A tryptophan near the C-terminus is the most distinctive residue of this site on a RelE/ParE family toxin from Actinomadura, a type II toxin-antitoxin protein. Beside it lie a strand surface, an acidic loop and a helix. The binder is an antibody Fv. Every structure and binding effect described here is predicted by computer, not measured.

Target: MPRSVRWLAAAWDQLQELPTEMFKDAQRVAGGLMADPCPQDAEPDPEIPDTFIIRTKLIVLFYRLSADEIDIAGVWPDS

Starting Fv: VH: EVQLVQSGAEVKKPGASVKVSCKASGYNFTDYIIHWVRQAPGQGLEWMGRINLGLGETNYAQKFQGRVTMTRDTSISTAYMELSRLRSDDTAVYYCARSPPRYWGQGTLVTVSS VL: QSVLTQPPSVSEAPRQRVTISCSGSSSINRNTGVHWYQQLPGKAPKLLIYYNKFRPAGVSDRFSGSKSGTSASLAISGLQSEDEADYYCAAQDLFLGKMVFGGGTKLTVL

Modelled complex:
């Protein structure tokens, strides 16, 4: 069964405040995780288990990976 | 310009409730999150909770769970924070702020004294 | 409970540079953005820096922010007497959706 993508409360709040191009980029990244939960550009967080960081040209996105869910835990602008 | 205008100062007795309003203008009200933050005299900022203005969904700080209720009325672009069973250490300035908290209301002084 | 720790006060001479630190012991500082606020006496807080390093329009480039690990910093260069204020850091807890404020730092320009 493919994992579902869920926006945790903090990430949902952060997403709503992003400028349009960053908002679109965040949605693209999160949507891509359904097909590929561990893309090559995902870096594991050194201290929080099962948590990964994706940095694009526009944003930083944090997510946690479990057996049946992908939890988007944070998103904000990056340069 | 975004503005958040709060209701006026209130004086309450212990055990009463207070309901502070925060009227928003200059944007689409339901697109945003409102945080409520208080500051006791001489103290720092203390987060109380937040409300999603479109969905009405709330998240409260543990300290206030059971005593605070955050609501909104989308027809008049107004958010509300109600705090019940007031005690003297609830004396503070209460602020509303839009998330990430960039725009702040002017603050509402609530004084709780017998 | 998540905590953001700031020094209670800092001071520095006019035209010099000061930094104010903000450290967390939890995921809220490492994995989420840190915001900085200036509060003048009797006024509502004013946003200076959001998401670690971005300045809103109208905020002087004398204010800058950075973050390394669980530690964030606000730097103020070219100090002026009008910079005397309380400064707060804030962040959202990554998994609980709650905001946390630091205890505040009083800046004195000597």
């Amino acid at each position: 069964m493919p994992r579902s993508v869920r926006w945790l409360a903090a990430a949902w709040d952060q997403l709503q405040e992003l400028p349009t191009e960053m908002f679109k980029d965040a949605q693209r990244v999160a949507g891509g995780l359904m097909a590929d939960p561990c893309p090559q550009d995902a870096e594991p967080d050194p201290e929080i288990p099962d948590t990964f960081i994706i940095r694009t040209k526009l944003i930083v996105l944090f997510y946690r990976l479990s057996a049946d869910e992908i939890d988007i835990a944070g998103v904000w602008p990056d340069s | 310009e975004v503005q958040l205008v709060q209701s006026g100062a209130e004086v309450k007795k212990p055990g009463a409730s207070v309901k502070v309003s925060c009227k928003a203008s200059g944007y689409n009200f339901t697109d945003y999150i409102i945080h409520w933050v208080r500051q006791a005299p001489g103290q720092g900022l203390e987060w109380m909770g937040r409300i999603n203005l479109g969905l009405g969904e709330t998240n409260y700080a543990q300290k206030f769970q059971g005593r605070v209720t955050m609501t909104r009325d989308t027809s008049i672009s107004t958010a509300y924070m109600e705090l019940s069973r007031l005690r003297s250490d609830d004396t503070a300035v209460y602020y509303c702020a839009r998330s990430p908290p960039r725009y702040w209301g002017q603050g509402t002084l609530v004084t709780v004294s017998s | 409970q998540s905590v953001l720790t700031q020094p209670p006060s800092v001071s520095e001479a006019p035209r010099q540079r000061v930094t104010i630190s903000c450290s967390g012991s939890s995921s809220i500082n490492r994995n989420t953005g840190v915001h900085w606020y200036q509060q003048l006496p009797g006024k509502a807080p004013k946003l200076l820096i959001y998401y670690n390093k971005f300045r809103p329009a109208g905020v002087s480039d004398r204010f800058s922010g950075s973050k390394s690990g669980t530690s964030a910093s606000l730097a103020i260069s070219g100090l002026q007497s009008e910079d005397e204020a309380d400064y707060y850091c804030a962040a959202q807890d990554l998994f609980l959706g709650k905001m946390v404020f630091g205890g505040g730092t009083k800046l004195t320009v000597l």

Numbering runs sequentially along each chain. Antibody residues are marked heavy or light, and unmarked residues belong to the target. Each mutant is built on the working design, the best so far, and compared with it. The starting Fv has no reliable pose, so its contacts are unknown.

## Light N29H/G97Q

This mutant puts a histidine ring in CDR-L1 and replaces a flexible CDR-L3 glycine with glutamine. It is predicted to bind more weakly and is dropped. Its pose is also uncertain, so contacts offer no explanation.

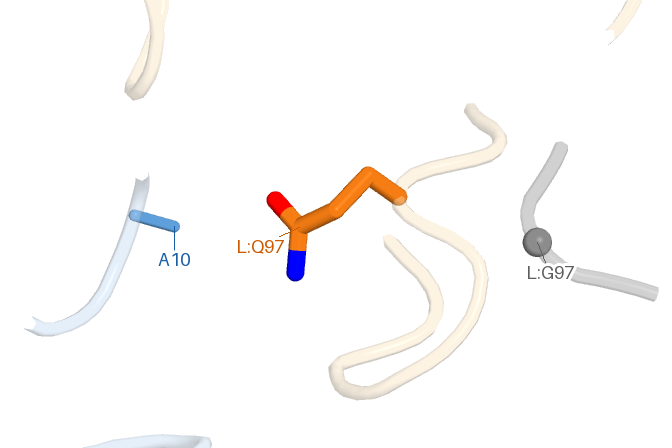
Light G97Q near target A10, with the old side chain gray, the new one orange and target residues blue. These views use one predicted model apiece and draw its polar contacts as dashes; the description keeps to bonds found in a majority of the models.

## Light T32S/G33L/Y51I

CDR-L1 loses a methyl group and gains a leucine, while a CDR-L2 tyrosine becomes aliphatic. The combination is predicted to be harmful, and no dependable pose shows why.

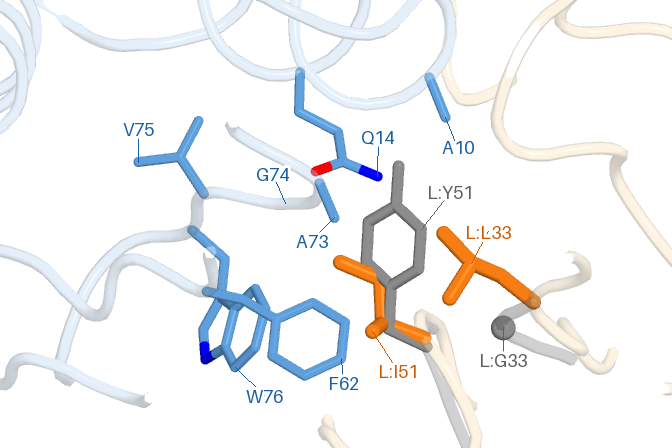
Light Y51I and G33L with target Q14, F62 and W76.

## Light T32A/Q92E

These substitutions remove a hydroxyl from CDR-L1 and add a negative charge to CDR-L3. The prediction is that they are damaging. An added acid may suit this acidic site poorly, but the pose is too uncertain to tell.

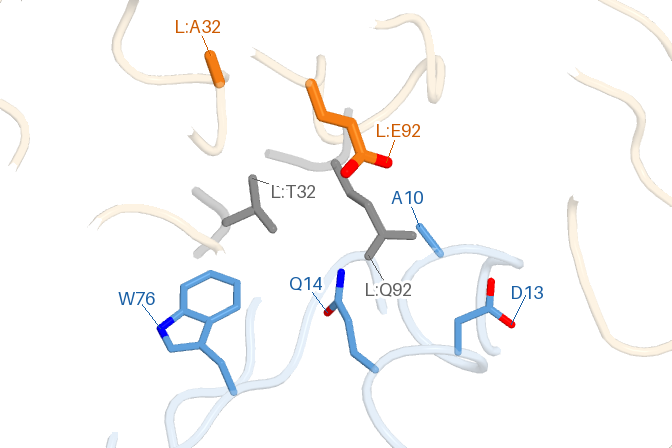
Light Q92E and T32A with target A10, D13, Q14 and W76.

## Heavy Y32V, light L94T

Smaller, beta-branched side chains replace a CDR-H1 tyrosine and a CDR-L3 leucine. Weaker binding is predicted. Both give up nonpolar surface, though the placement of the Fv remains unresolved.

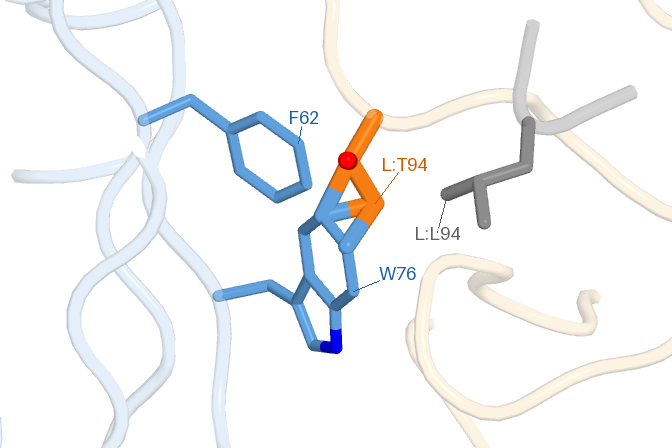
Light L94T beside target F62 and W76.

## Heavy S99D/P100S, light Q92M

Here CDR-H3 gains an acid and loses a proline, and a CDR-L3 glutamine becomes methionine. The set is predicted to be tolerated, with no real gain and no settled pose. It is not kept.

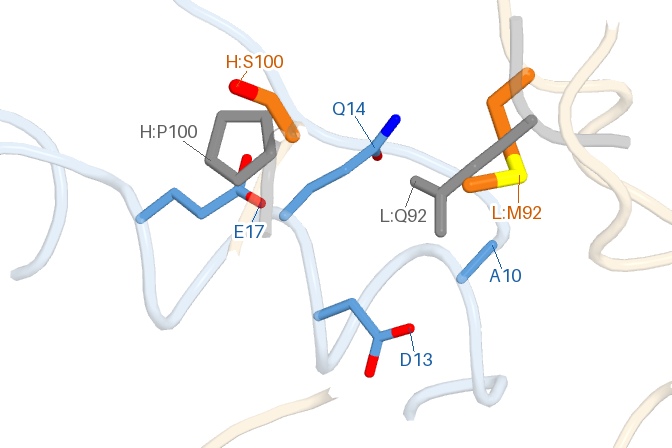
Light Q92M and heavy P100S with target A10, D13, Q14 and E17.

## Light T32V/F54L

Valine replaces a CDR-L1 threonine of similar shape, and leucine replaces a CDR-L2 aromatic ring. Conservative as they look, the pair is predicted to be harmful, for reasons the uncertain structure cannot reveal.

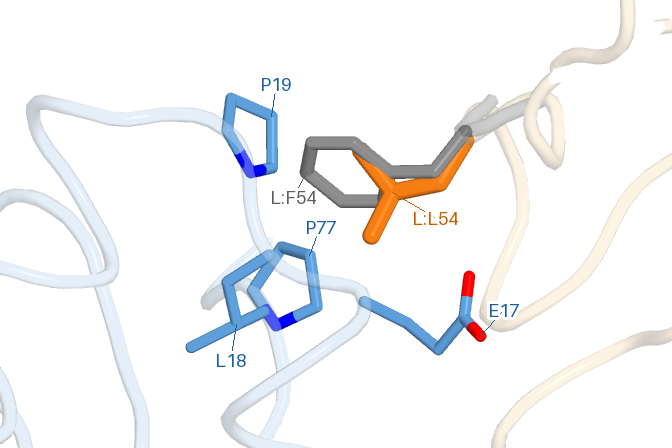
Light F54L with target E17, L18, P19 and P77.

## Light S27K/L94Y/F95M

CDR-L1 gains a positive charge, and the aromatic ring in CDR-L3 effectively moves back one position. This mutant is predicted to bind more weakly, again without a trustworthy pose. The starting Fv remains the working design.

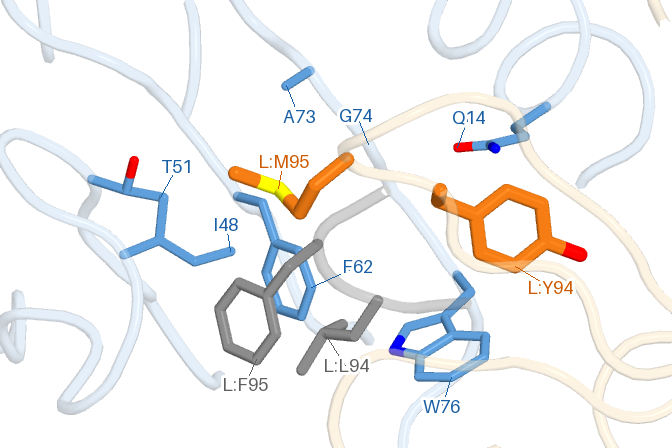
Light F95M and L94Y with target I48, F62, A73 and W76.

## Heavy L55N/P100L, light G33P

A CDR-H2 leucine turns polar, CDR-H3 trades a proline for leucine, and a CDR-L1 glycine becomes proline. The predicted effect is strongly advantageous, and this becomes the working design.

A credible pose now appears. Light P33 rests against W76, heavy L100 grazes E17, and heavy N55 makes no consistent contact. Redistributing the prolines may favor loop shapes that fit the site, although no single substitution can take the credit.

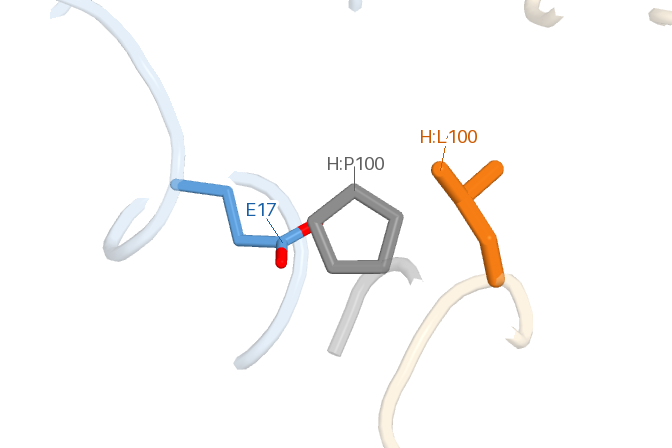
Heavy P100L beside target E17.

## Heavy R102H, light N31D

Heavy R102 in CDR-H3 forms a salt bridge with E17. Light N31 in CDR-L1 hydrogen-bonds to D45 and R55 and lies against I53. Changing them to histidine and aspartate is predicted to be severely damaging.

The pose becomes unreliable. Charge is a likely cause, since a mostly neutral histidine is a poor partner for E17 and the aspartate would sit beside acidic D45.

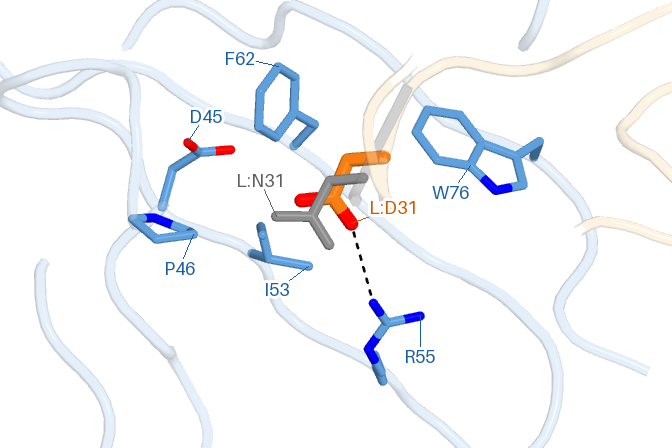
Light N31D with target D45, I53 and R55.

## Heavy Y32F, light Y51H

Heavy Y32 lies against D13 and Q16 on the helix, while light Y51 covers W76 and P77. Swapping in other rings is predicted to be harmless but no improvement, so the working design stands.

Heavy F32 retains Q16, and light H51 touches W76 and hydrogen-bonds to Q14. The pose shifts, with heavy H35 replacing heavy S99 and the heavy I33 backbone as the hydrogen-bond partner of D13. Gains and losses appear to balance.

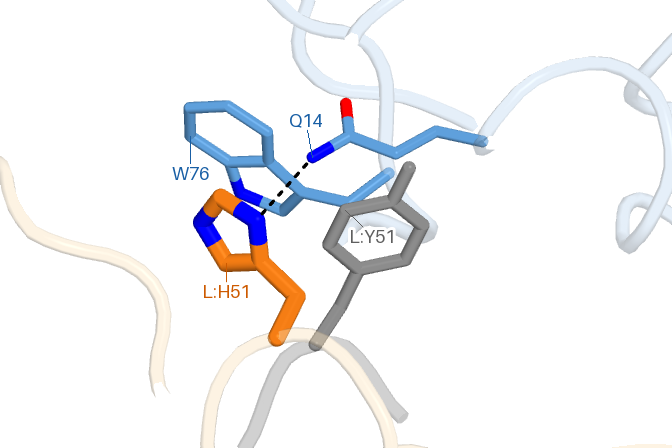
Light Y51H with target Q14 and W76.

## Light R30E/Y51N

Light R30 in CDR-L1 only brushes P46, whereas light Y51 sits on W76 and P77. With glutamate and asparagine in their places, much weaker binding is predicted.

No reliable pose survives. The charge reversal is a plausible culprit because P46 lies between D45 and E47, so even a lightly touching residue may matter electrostatically. The asparagine could also contribute.

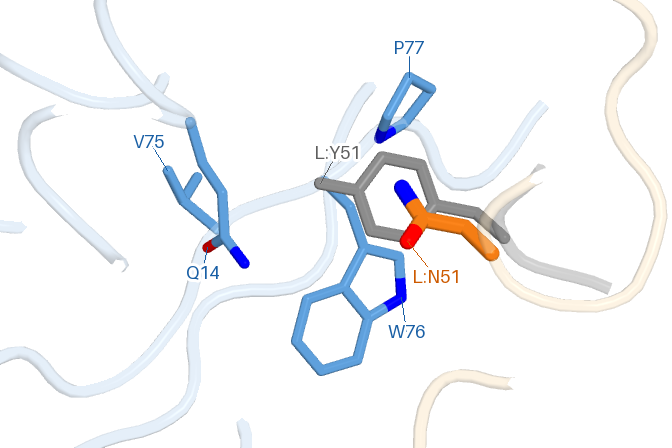
Light Y51N with target Q14, W76 and P77.

## Heavy R98Y/S99A, light F95H

In CDR-H3, heavy R98 forms a salt bridge with E17 and heavy S99 hydrogen-bonds to D13. Light F95 nestles among I48, T51, F62, R64 and A73. Replacing all three is predicted to be very harmful.

The model no longer places the Fv with confidence. Losing a charge pair and putting a more polar ring on a largely nonpolar patch could each be responsible.

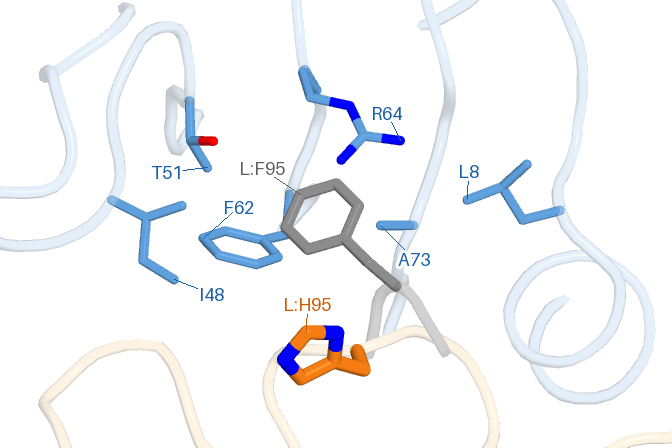
Light F95H with target L8, I48, T51, F62, R64 and A73.

## Light N29H/Y51A

Light N29 hydrogen-bonds to D45, and light Y51 contacts W76 and P77. The histidine and alanine together are predicted to be helpful and enter the working design.

Light H29 keeps the bond to D45 and adds packing against I48 and F62, while light A51 still reaches W76. Heavy H35 takes over bonding to D13, the heavy D31 backbone bonds to W12, and heavy R50 meets A9. The added packing may help, as may the room left by the tyrosine. Light N29H accompanied a predicted loss earlier, so its partners and background seem to matter.

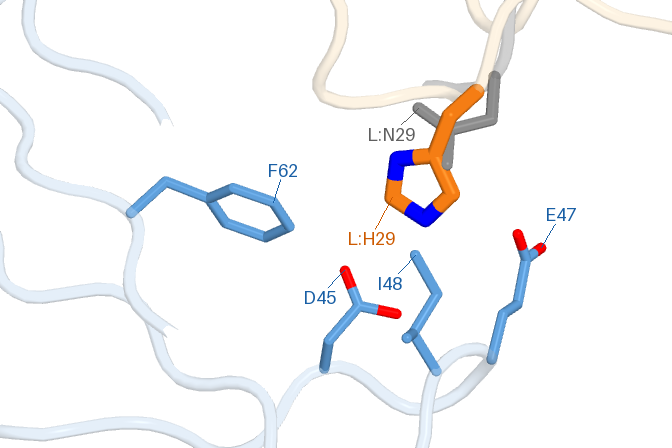
Light N29H with target D45, E47, I48 and F62.

## Heavy R50W, light F95Q

Heavy R50 in CDR-H2 leans on A9, and light F95 contacts I48, F62, R64 and A73. Tryptophan and glutamine here are predicted to do major damage.

Heavy W50 still meets A9, but light Q95 retains only I48, and the bonds from heavy D31 and H35 to the helix disappear. A flexible amide probably cannot cover the strand surface as a phenyl ring does, though the bulky tryptophan may share the blame.

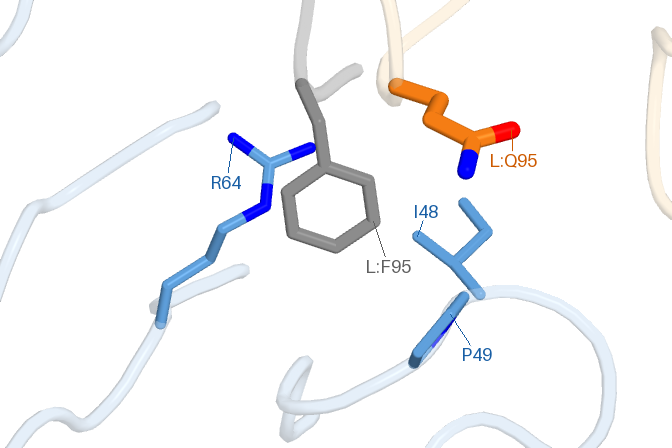
Light F95Q with target I48, P49 and R64.

## Light R30D/L94F/F95M

Light R30 rests on P46, light L94 on F62 and A73, and light F95 on I48, F62, R64 and A73. The mutant is predicted to bind far more weakly and has no dependable pose.

It again brings an acid toward the acidic loop, and it reshapes both hydrophobic CDR-L3 residues. Either change could explain the result.

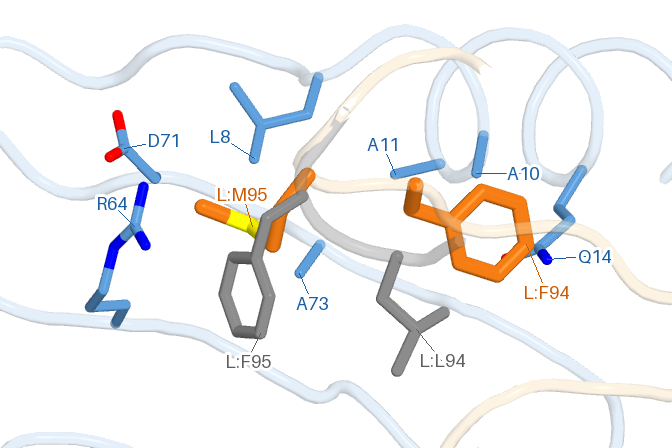
Light F95M and L94F with target L8, A10, Q14, R64 and A73.

## Light N31A/P33S

Light N31 hydrogen-bonds to D45, and light P33 lies against W76. Tighter binding is predicted for these two smaller CDR-L1 residues, and both are carried forward.

Light A31 just reaches I48, and light S33 skims Q14 and W76. Light H29 loses its contacts with D45 and I48, but light R30 settles against E47 and I48, and heavy L100 gains D13. The benefit may come from letting neighbors repack, since the new side chains themselves touch little.

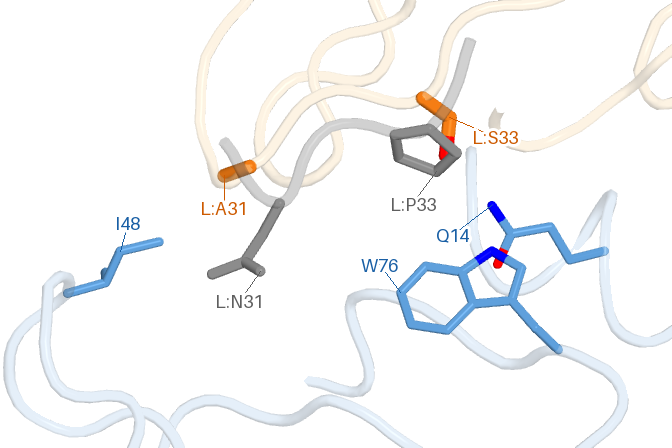
Light N31A and P33S with target Q14, I48 and W76.

## Light F95I/G97Q

Light F95 now spans L8, I48, T51, F62, R64 and A73, while light G97 has no persistent contact. Isoleucine and glutamine at these positions are predicted to be highly damaging.

Light Q97 reaches L8 and hydrogen-bonds to the backbone of A9 and A10, but light I95 holds only F62. Hydrophobicity alone seems insufficient at light 95, and the new bonds do not rescue the mutant.

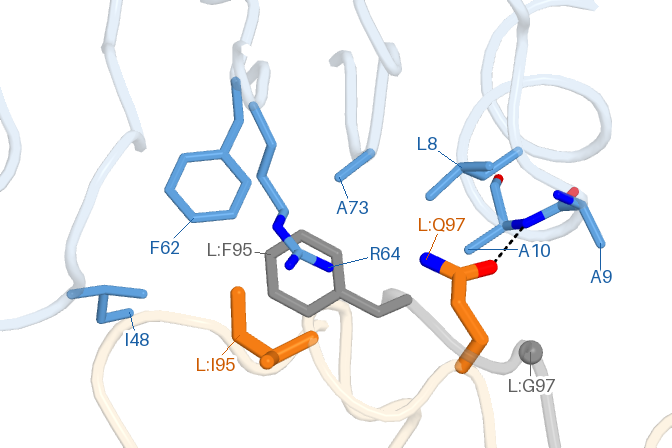
Light F95I and G97Q with target L8, A9, A10, I48 and F62.

## Heavy I33F, light S33P/G97Q

Heavy I33 in CDR-H1 fits against A9, W12 and D13. Light S33 grazes Q14 and W76, and light G97 has no steady partner. The substitutions are predicted to be strongly harmful and are not kept.

Heavy F33 loses D13, light P33 returns to W76, and light Q97 contacts L8 and A9. Light R30 leaves E47 and I48 and approaches the like-charged R55, while light F54 loses W76. These displacements suggest a poorer overall fit that cannot be traced to one substitution.

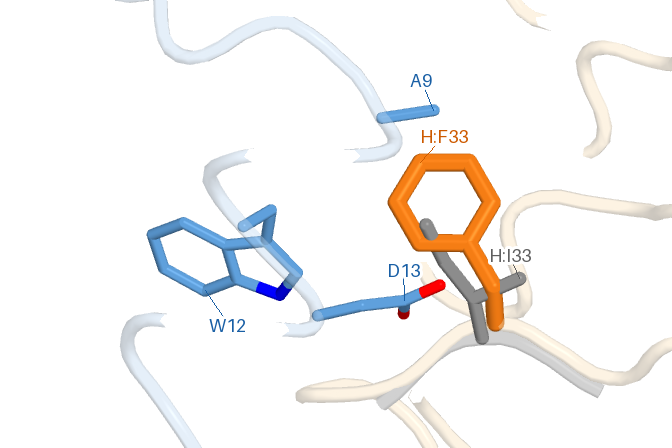
Heavy I33F with target A9, W12 and D13.

## What the target wants

The best design carries heavy L55N/P100L and light N29H/N31A/G33S/Y51A. It has a confidently modelled interface and is predicted to bind far more tightly than the starting Fv.

Final Fv: VH: EVQLVQSGAEVKKPGASVKVSCKASGYNFTDYIIHWVRQAPGQGLEWMGRINLGNGETNYAQKFQGRVTMTRDTSISTAYMELSRLRSDDTAVYYCARSLPRYWGQGTLVTVSS VL: QSVLTQPPSVSEAPRQRVTISCSGSSSIHRATSVHWYQQLPGKAPKLLIYANKFRPAGVSDRFSGSKSGTSASLAISGLQSEDEADYYCAAQDLFLGKMVFGGGTKLTVL

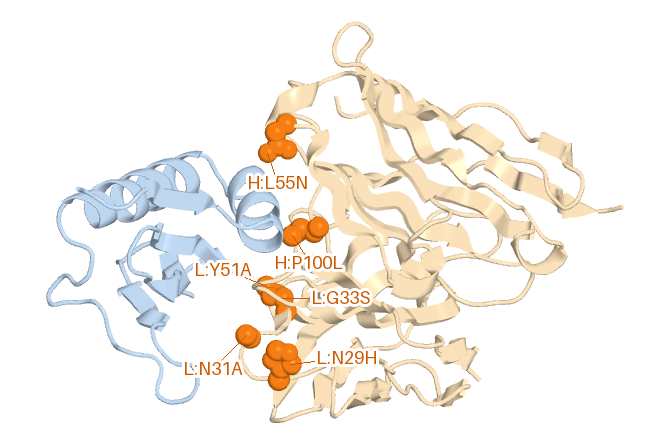
The final complex, with the target pale blue, the binder pale orange and side chains that differ from the start as orange spheres.

The predictions favor positive charge facing the target's acids. Heavy R98 and R102 form salt bridges with E17, and light R30 pairs with D45. Along the helix, heavy S99 hydrogen-bonds to E17, heavy H35 to D13 and the heavy D31 backbone to W12, while heavy I33 and L100 supply aliphatic packing.

They also favor phenylalanine at light 95, spread across L8, I48, T51, F62, R64 and A73. Beside it, light L94 covers F62 and W76, and light F54 lies on W76 and P77. Small side chains suit light 31, 33 and 51 in this design.

The predictions argue against acids at light 30 or 31, removing the CDR-H3 arginines, replacing light F95 and putting glutamine at light 97. Each was tried only alongside other substitutions, so these remain inferences from combinations.